A tryptophan on one of the target's helices is the most distinctive residue of this site, its broad indole ring set among leucines, valines, isoleucines and scattered polar groups. The target is an IclR helix-turn-helix domain-containing protein from Bradyrhizobium, possibly a single domain of it, and the binder is a 68-residue helical miniprotein. Every structure and outcome here comes from computation, with no affinity measured.

Target sequence: MPQQPPKLYYIARLWIELSQQLERTMIPSTRARPSARSGLVQVGTAVFIGTVEDRPMTATNVADYIGIPRSTVIRHLRTLRRDGRVQEIGGALYRTSSRQLERMLRQDHRTAVKLVRSTSERLSRS

Starting binder: MLSPEERSFVRGLREAENDPEFLRDLPEILRAFAEEVESSERASADALFSFFRDPFPFLASLGRRRRS

In silico complex, binder last:
Amino acid sequence: MPQQPPKLYYIARLWIELSQQLERTMIPSTRARPSARSGLVQVGTAVFIGTVEDRPMTATNVADYIGIPRSTVIRHLRTLRRDGRVQEIGGALYRTSSRQLERMLRQDHRTAVKLVRSTSERLSRS
Amino acid sequence: MLSPEERSFVRGLREAENDPEFLRDLPEILRAFAEEVESSERASADALFSFFRDPFPFLASLGRRRRS
Repeated sequence: MPQQPPKLYYIARLWIELSQQLERTMIPSTRARPSARSGLVQVGTAVFIGTVEDRPMTATNVADYIGIPRSTVIRHLRTLRRDGRVQEIGGALYRTSSRQLERMLRQDHRTAVKLVRSTSERLSRS
Repeated sequence: MLSPEERSFVRGLREAENDPEFLRDLPEILRAFAEEVESSERASADALFSFFRDPFPFLASLGRRRRS
């Protein structure tokens, strides 16, 4: 290789790879329209953060957190619930389902940490 | 049509190309990012989501914290 890649190449690669991982985790591969994918990832991830913090979220909490309309959040929650990624608990509260939580904490988190660490190491040598 | 995250990424990439202080600081910024994602599952989730939504402003905020 004649030259080290520019620093911004490593950031772009990291962002693309992490974005693809989040989409695989949150979006059923065959059902989401392209226009809905960003919202599904955001709603699913916001609910996940609430679950990890032991603070289950209402649709209003999610909408306020990610800055999209409550009606849009409700549609995405229905999709995620139907697909088994989110479950409703009493009081119109939502959490990440136990199966999805285990997948995200065990597999997806470890992969994300490795990607960030690898990128950091490459940038330190460039 | 680009998603909001993709628009933030493209805009930030163009701005970063013209920001030599940010480029100089990137190795330290990414070390801080790695430390944050390794510190706890909660910190990791918040950091990764912030990076996904708004990558270059997130990295810039890490750079400001490392300098203070």

Binder helices 1 and 4 lie against the target's Leu8 to Trp15. Helix 2 runs from target Lys7 across to the helix bearing Val113 and Leu123, and helix 3 reaches target Gln42, Ile49 and Glu53. All edits are in the binder, and each candidate is made from the running best, initially the starting design.

## Candidate 1: Leu48Ile

The Leu48Ile variant is predicted to bind about as tightly as the running best. Leu48, in binder helix 3, rests against target Leu18 and Ala112. Isoleucine, which branches closer to the backbone, keeps only Ala112. The position appears to tolerate this change of hydrophobic shape, but leucine stays.

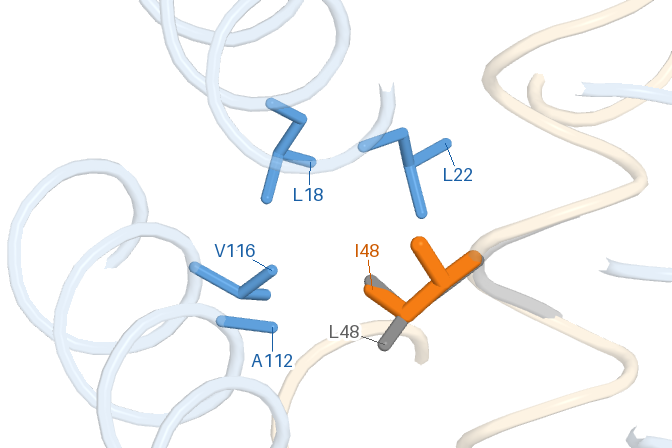
Leu48Ile beside target Leu18 and Ala112, with the old side chain gray, the new one orange and target residues blue. In every panel, a dashed line is a polar contact in that particular model; the text counts only contacts that most of the models share.

## Candidate 2: Pro55Val

For Pro55Val, the predicted direction of binding is steeply downward. Pro55, in binder helix 4, lies against target Trp15, whereas the variant cannot be placed reliably on the target. Proline both restrains the backbone and offers a ring that sits well on an indole, so valine may sacrifice either benefit. Proline is kept.

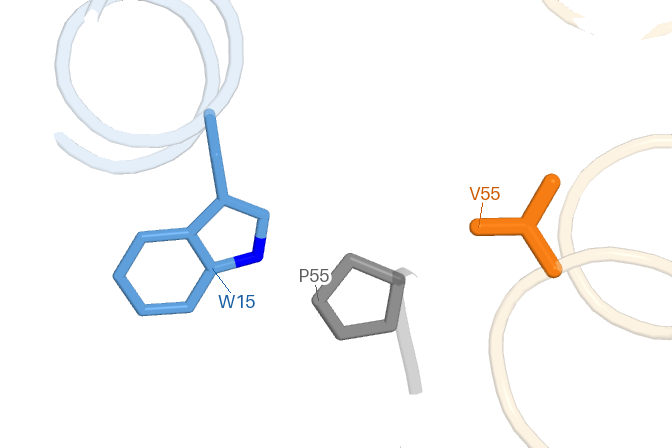
Pro55Val near target Trp15, with the variant laid onto the earlier design's pose.

## Candidate 3: Leu30Glu, Glu38Gln, Ser44Thr

Following Leu30Glu, Glu38Gln and Ser44Thr, the modelled complex is far less stable. In the running best, binder Leu30 nestles among target Ile11, Thr119, Ser120 and Leu123, binder Glu38 forms a salt bridge with target Arg117, and binder Ser44 hydrogen-bonds to target His109. The variant has no dependable binding mode and is dropped. Burying a carboxylate at position 30 is a plausible cause, though the edits cannot be separated.

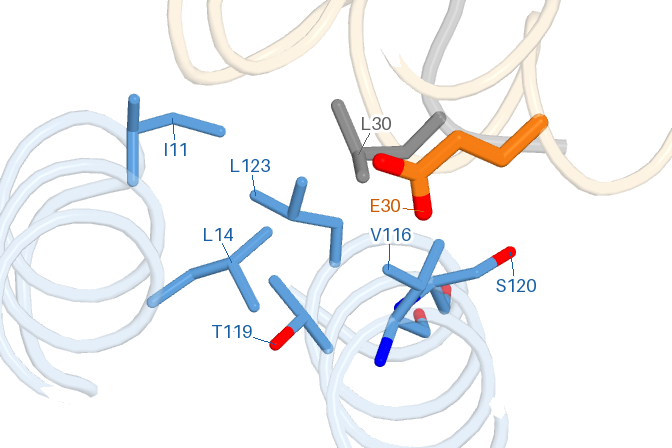
Leu30Glu among target Ile11, Thr119, Ser120 and Leu123, with the variant laid onto the earlier design's pose.

## Candidate 4: Phe49Leu

Phe49Leu is predicted to give a tighter complex than the running best. In binder helix 3, Phe49 spans target Gln42, Thr45, Ile49, Tyr65 and Ile66, while leucine touches just Gln42 and Thr45. Elsewhere, binder Ala45 reaches target Ile49 and binder Phe33 reaches target Leu14. Binder Asp46 exchanges an unfavorable approach to target Glu53 for a hydrogen bond to target Tyr65. The smaller side chain seems to let its neighbors settle, and this candidate becomes the running best.

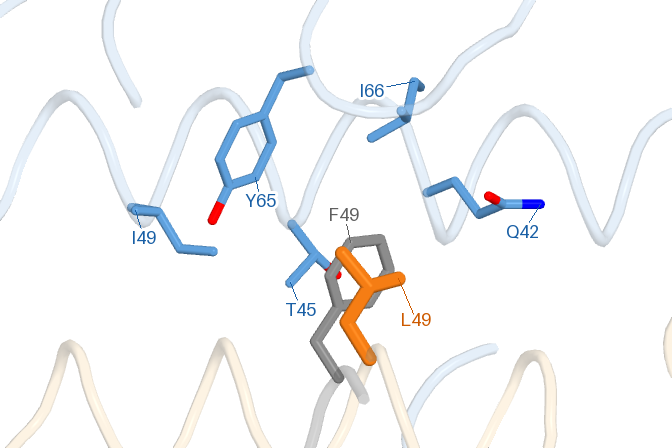
Phe49Leu with target Gln42, Thr45, Ile49, Tyr65 and Ile66.

## Candidate 5: Leu49Tyr

On this prediction, Leu49Tyr would make binding much weaker. Tyrosine leaves target Gln42 and Thr45 for Ile49. Binder Phe51 picks up target Ile11, but the newly won contacts of binder Phe33 and Ala45 disappear, as does that of binder Glu17 with target Leu8. Together with the phenylalanine result, this suggests that an aromatic ring is too bulky here. Leucine stays.

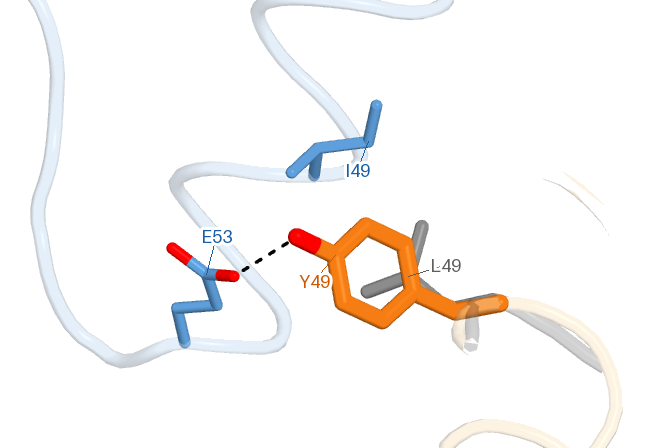
Leu49Tyr near target Ile49 and Glu53, with the old binder laid onto the new pose.

## Candidate 6: Pro27Ala

The Pro27Ala variant's predicted affinity is essentially maintained. Proline and alanine both touch target Leu123 from binder helix 2, so a small nonpolar group seems sufficient. The edit is not carried forward.

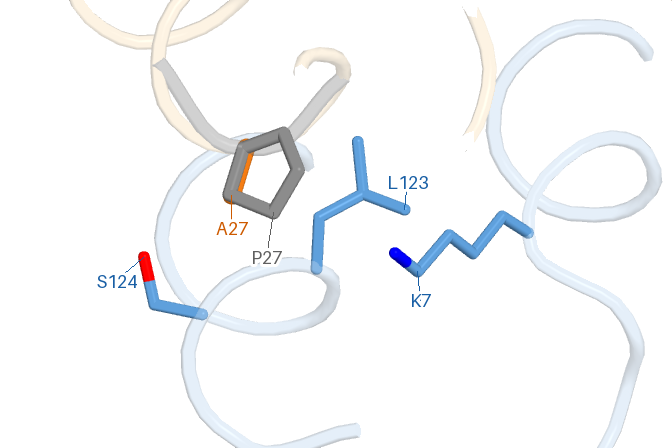
Pro27Ala with target Lys7, Leu123 and Ser124.

## Candidate 7: Arg24Ile

The Arg24Ile variant is expected to hold the target about as tightly as the running best does. Either side chain only grazes target Lys7 from helix 2, which probably explains why trading a positive charge for a hydrocarbon matters so little. Arginine remains.

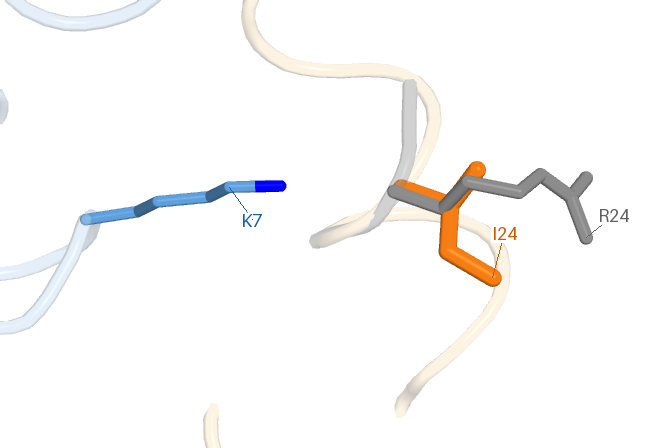
Arg24Ile beside target Lys7.

## Candidate 8: Arg31Lys

For Arg31Lys, predicted binding moves in neither direction. Arg31, in binder helix 2, hydrogen-bonds to target Ser124. With lysine, that link gives way to a backbone hydrogen bond to target Ser120. The charge is preserved and the exchange appears even, so the running best stands.

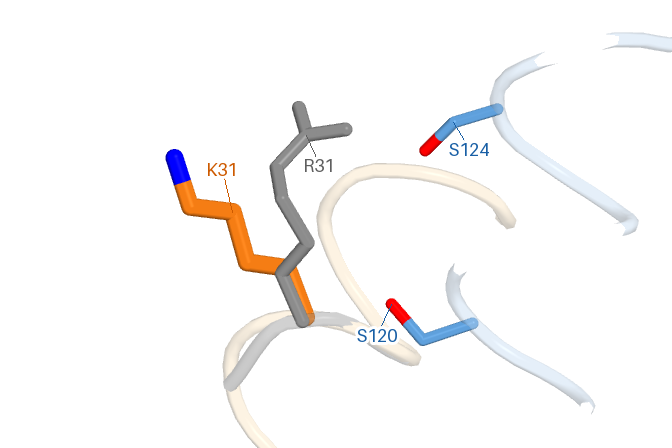
Arg31Lys with target Ser120 and Ser124.

## Candidate 9: Glu41Pro, Arg42Pro, Leu49Phe

Following Glu41Pro, Arg42Pro and Leu49Phe, all in helix 3, the computed complex is less stable. Pro41 only brushes target Leu105, which the glutamate lay against. Pro42 touches target Val52 and Glu53 but gives up the arginine's salt bridge to Glu53 and its contact with target Ile49.

Phe49 regains its original partners, while binder Phe33 loses target Leu14 and binder Phe52 loses target Ser38 and Gln42. Phenylalanine has already fared worse than leucine at 49, so the prolines need not be responsible. None of the edits is retained.

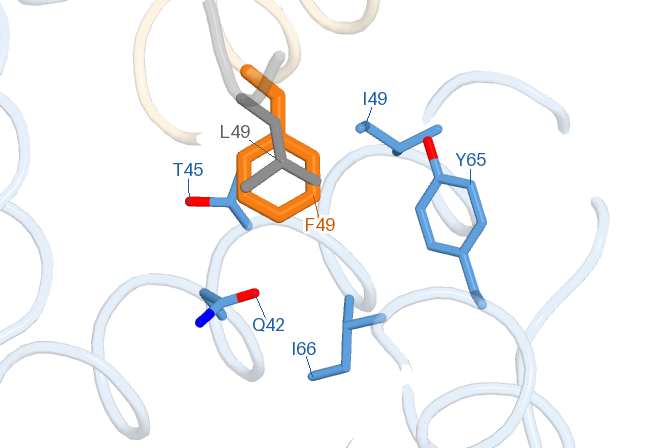
Leu49Phe with target Gln42, Thr45, Ile49, Tyr65 and Ile66.

## Candidate 10: Glu38Gly

Glu38Gly is probably indistinguishable from the running best in predicted binding. Glu38, in binder helix 2, touches target Val113 and pairs with target Arg117, whereas glycine merely skims Arg117. The salt bridge seems to contribute little, as is common where water competes for both charges. Glutamate stays.

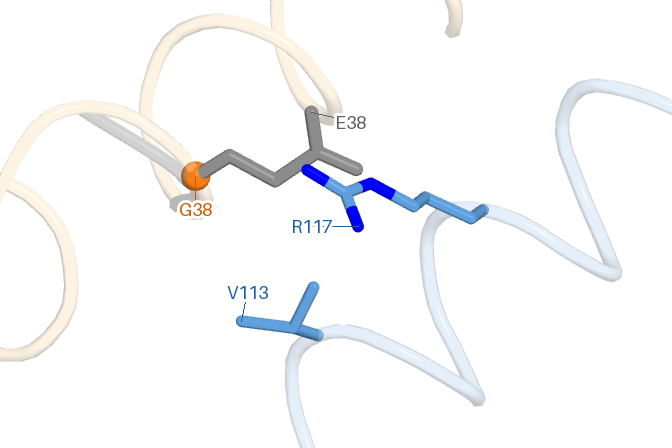
Glu38Gly with target Val113 and Arg117.

## Candidate 11: Ser44Gln, Phe52His, Pro55Ile

On this prediction, Ser44Gln, Phe52His and Pro55Ile together would weaken binding. Binder Gln44 engages target His109 more extensively than serine does, and binder Ile55 touches target Ile11 as well as Trp15. Binder His52 hydrogen-bonds to target Ser19 and Ser38 but loses the phenylalanine's packing against target Leu22 and Val41.

The new polar bonds may not repay that hydrophobic loss, although removing Pro55 is also suspect. The candidate is set aside.

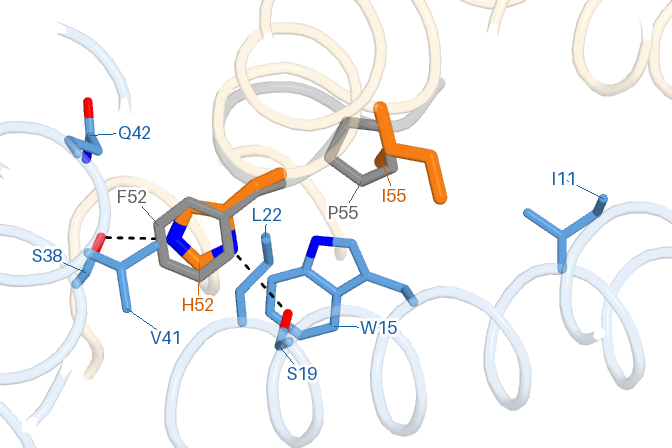
Phe52His and Pro55Ile with target Ile11, Trp15, Ser19, Leu22, Ser38 and Val41.

## Candidate 12: Phe52Tyr

The Phe52Tyr variant's predicted affinity increases. Like phenylalanine, tyrosine extends from helix 3 to target Ser19, Leu22, Ser38, Val41 and Gln42, with a backbone hydrogen bond to target Trp15. Elsewhere, binder Ser44 loses its bond to target His109. These contacts do not explain the gain, though a ring with a polar tip may suit such a mixed pocket. This candidate becomes the running best.

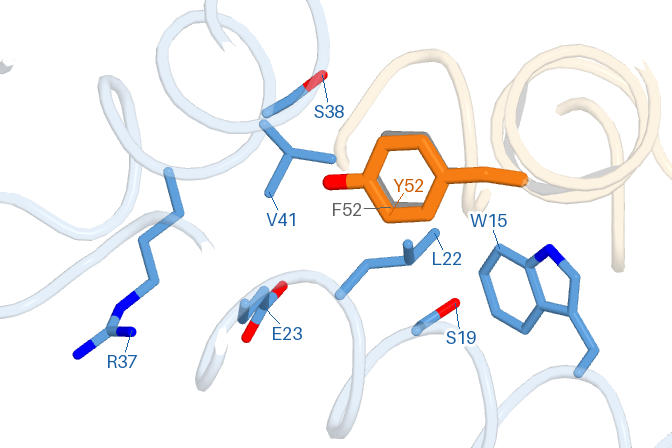
Phe52Tyr with target Trp15, Ser19, Leu22, Ser38 and Val41.

## Candidate 13: Leu30Val

The Leu30Val variant is modelled as binding about as tightly as the running best. The shorter valine keeps target Thr119, Ser120 and Leu123 but no longer reaches Ile11, while binder Phe33 gains target Leu18. A somewhat smaller hydrophobic residue thus appears adequate at this point on helix 2. Leucine is retained.

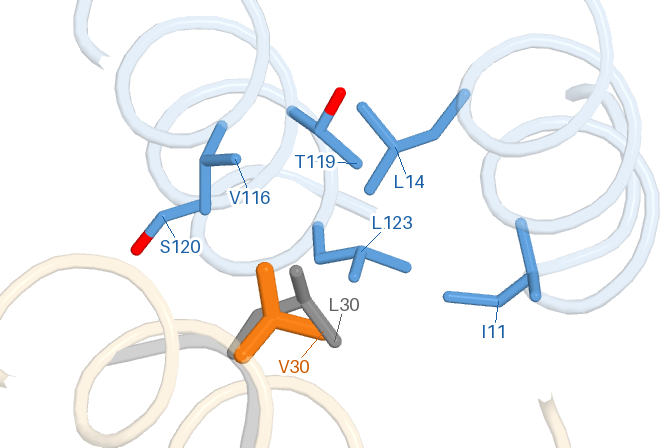
Leu30Val with target Ile11, Thr119, Ser120 and Leu123.

## Candidate 14: Glu5Pro

For Glu5Pro, the binding prediction stays level. Glu5, in binder helix 1, touches target Trp15 and hydrogen-bonds to target Ser38 and Gln42, while proline simply rests on Ser38. Binder Ser44 recovers target His109, and binder Phe33 loses target Leu14. The glutamate's hydrogen bonds appear dispensable, but the edit brings no advantage and is left behind.

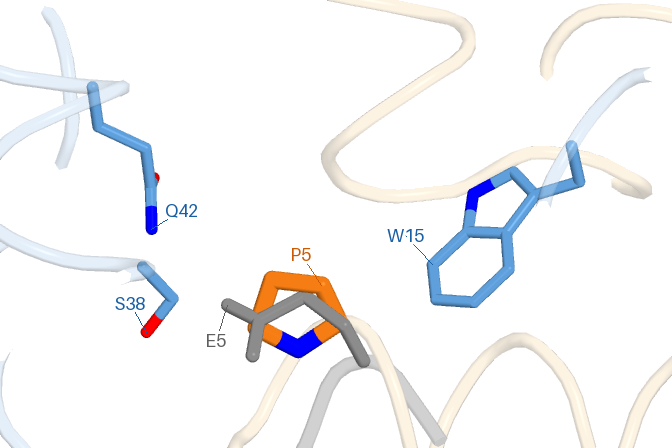
Glu5Pro with target Trp15, Ser38 and Gln42.

## Candidate 15: Leu13Val, Leu30Ala, Pro55Met

Following Leu13Val, Leu30Ala and Pro55Met, the predicted complex is much less stable. The edits alter binder residues that cover target Leu8, the Ile11 and Leu123 patch, and Trp15, respectively, and no trustworthy arrangement emerges for the variant. Shrinking the leucines may strip away too much nonpolar surface, or losing Pro55 may be enough by itself. The running best is unchanged.

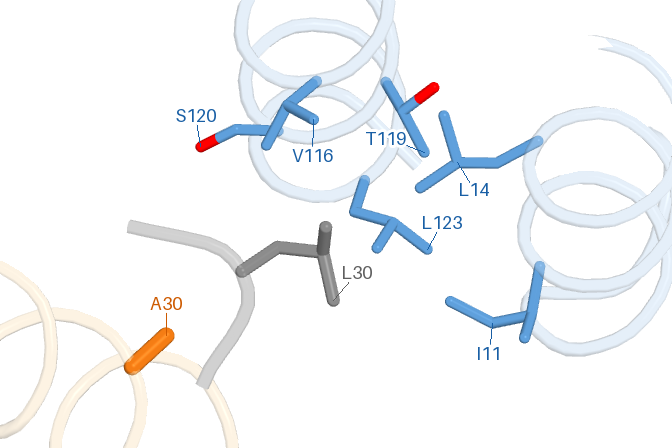
Leu30Ala among target Ile11, Thr119, Ser120 and Leu123, with the variant laid onto the earlier design's pose.

## Candidate 16: Glu6Met, Val37Trp, Phe56Val

Glu6Met, Val37Trp and Phe56Val together are predicted to leave the complex far looser than the running best. Binder Met6 touches target Trp15, as the glutamate does. Binder Trp37 keeps the valine's partners, target Val113 and Val116, and adds Leu18, His109 and Ala112. In helix 4, Val56 makes no lasting contact where phenylalanine covered target Leu8 and Ile11.

Helix 2 contacts also shift, with binder Leu30 losing target Leu123 and binder Phe33 losing target Leu14. Crowding at 37, a gap at 56, or both could be responsible. The edits are discarded.

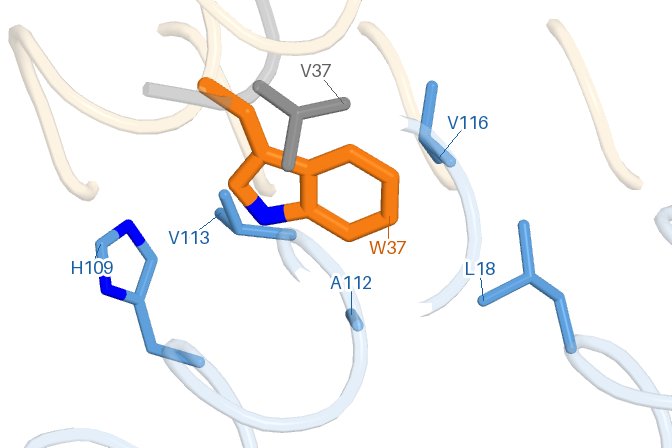
Val37Trp with target Leu18, His109, Ala112, Val113 and Val116.

## Candidate 17: Glu41Pro, Arg42Pro, Asp46Arg

On this prediction, Glu41Pro, Arg42Pro and Asp46Arg together would strengthen binding. Binder Pro41 adds target Val52 to the existing Leu105 contact. Binder Pro42 stays against target Val52 and Glu53 but surrenders the salt bridge and target Ile49. Binder Arg46 takes over both roles, lying along Ile49 and pairing with Glu53, in place of the aspartate's hydrogen bond to target Tyr65. Binder Phe33 and Val37 also gain target Leu18 and Ala112, respectively.

The prolines may stiffen the start of helix 3 while arginine supplies the complementary charge. The same prolines appear in candidate 9 with the opposite outcome, so context seems to matter, and no single edit can take the credit. All are carried into the running best.

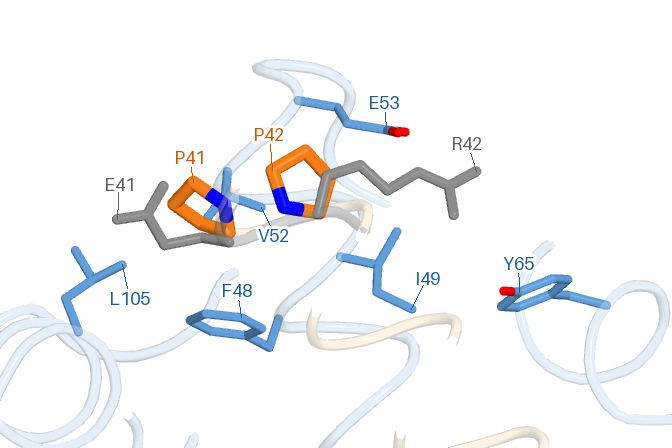
Glu41Pro and Arg42Pro with target Ile49, Val52, Glu53 and Leu105.

## Candidate 18: Arg31Gln

The Arg31Gln variant's computed affinity is about the same as that of the running best. Glutamine loses the hydrogen bond to target Ser124 and makes only glancing contact with target Ser120. As lysine is also tolerated, neither that bond nor the positive charge seems necessary. Arginine stays.

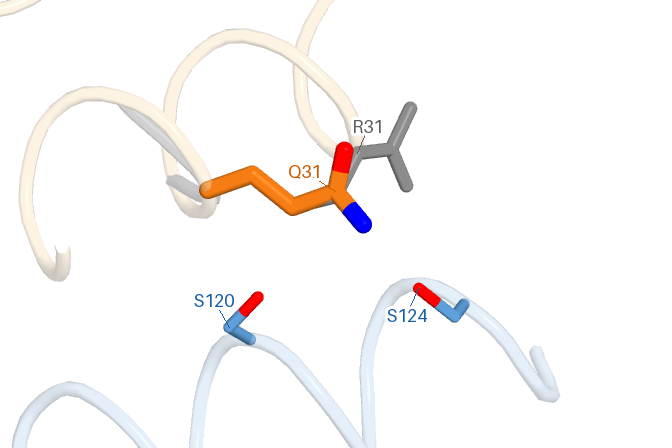
Arg31Gln with target Ser120 and Ser124.

## Candidate 19: Phe9Met

The Phe9Met variant is predicted to bind about as tightly as the running best. From helix 1, both side chains cover target Ala12 and Trp15. Binder Glu5 and Glu6 gain contact with Trp15, while binder Glu17 loses target Leu8. A flexible nonpolar chain apparently serves as well as a ring, and the edit is not adopted.

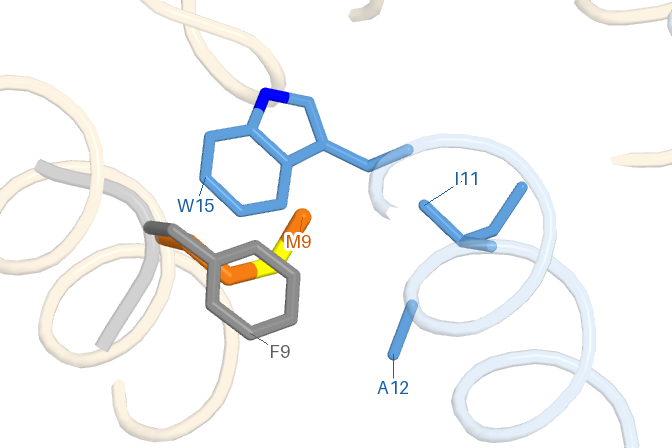
Phe9Met with target Ile11, Ala12 and Trp15.

## What the target wants

The overall best is candidate 17, which carries Glu41Pro, Arg42Pro, Asp46Arg, Phe49Leu and Phe52Tyr. Its interface is modelled with confidence, and it is predicted to bind far better than the starting design.

Final binder: MLSPEERSFVRGLREAENDPEFLRDLPEILRAFAEEVESSPPASARALLSFYRDPFPFLASLGRRRRS

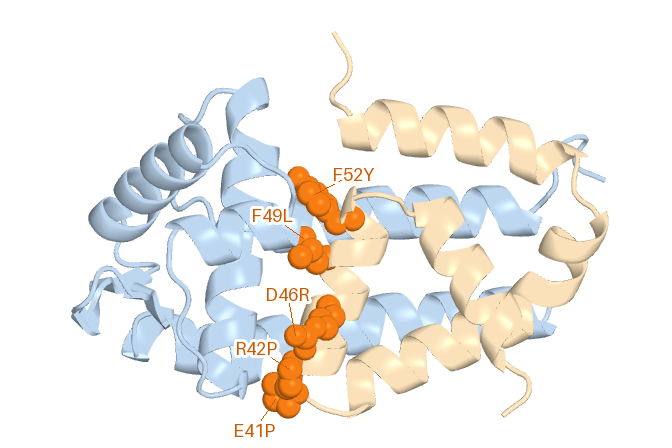
The whole final complex, with the target pale blue, the binder pale orange and side chains that differ from the start as orange spheres.

The predictions favor a largely nonpolar embrace of target Trp15 and its helix. Binder Phe9, Phe51, Tyr52 and Pro55 surround the tryptophan, while Leu13, Leu26, Phe56 and Leu59 cover target Leu8 and Ile11. Binder Leu30, Phe33, Val37 and Leu48 extend this surface toward target Ala112, Val116 and Leu123. Methionine can serve at 9, valine at 30 and isoleucine at 48.

The clearest preferences on the binder are leucine at 49, tyrosine at 52 and proline at 55. Prolines at 41 and 42 with arginine at 46, facing target Val52 and Glu53, are favored as a set. Positions 5, 24, 27, 31 and 38 accept the single edits tried, even where a hydrogen bond or salt bridge is lost.

The predictions argue against aromatic rings at 49 and valine at 55. With less certainty, because these edits come only in combinations, they also discourage other replacements for Pro55, glutamate or alanine at 30, tryptophan at 37, histidine at 52 and valine at 56. On this surface, predicted binding seems to depend more on how well a side chain fits than on how much of the target it touches.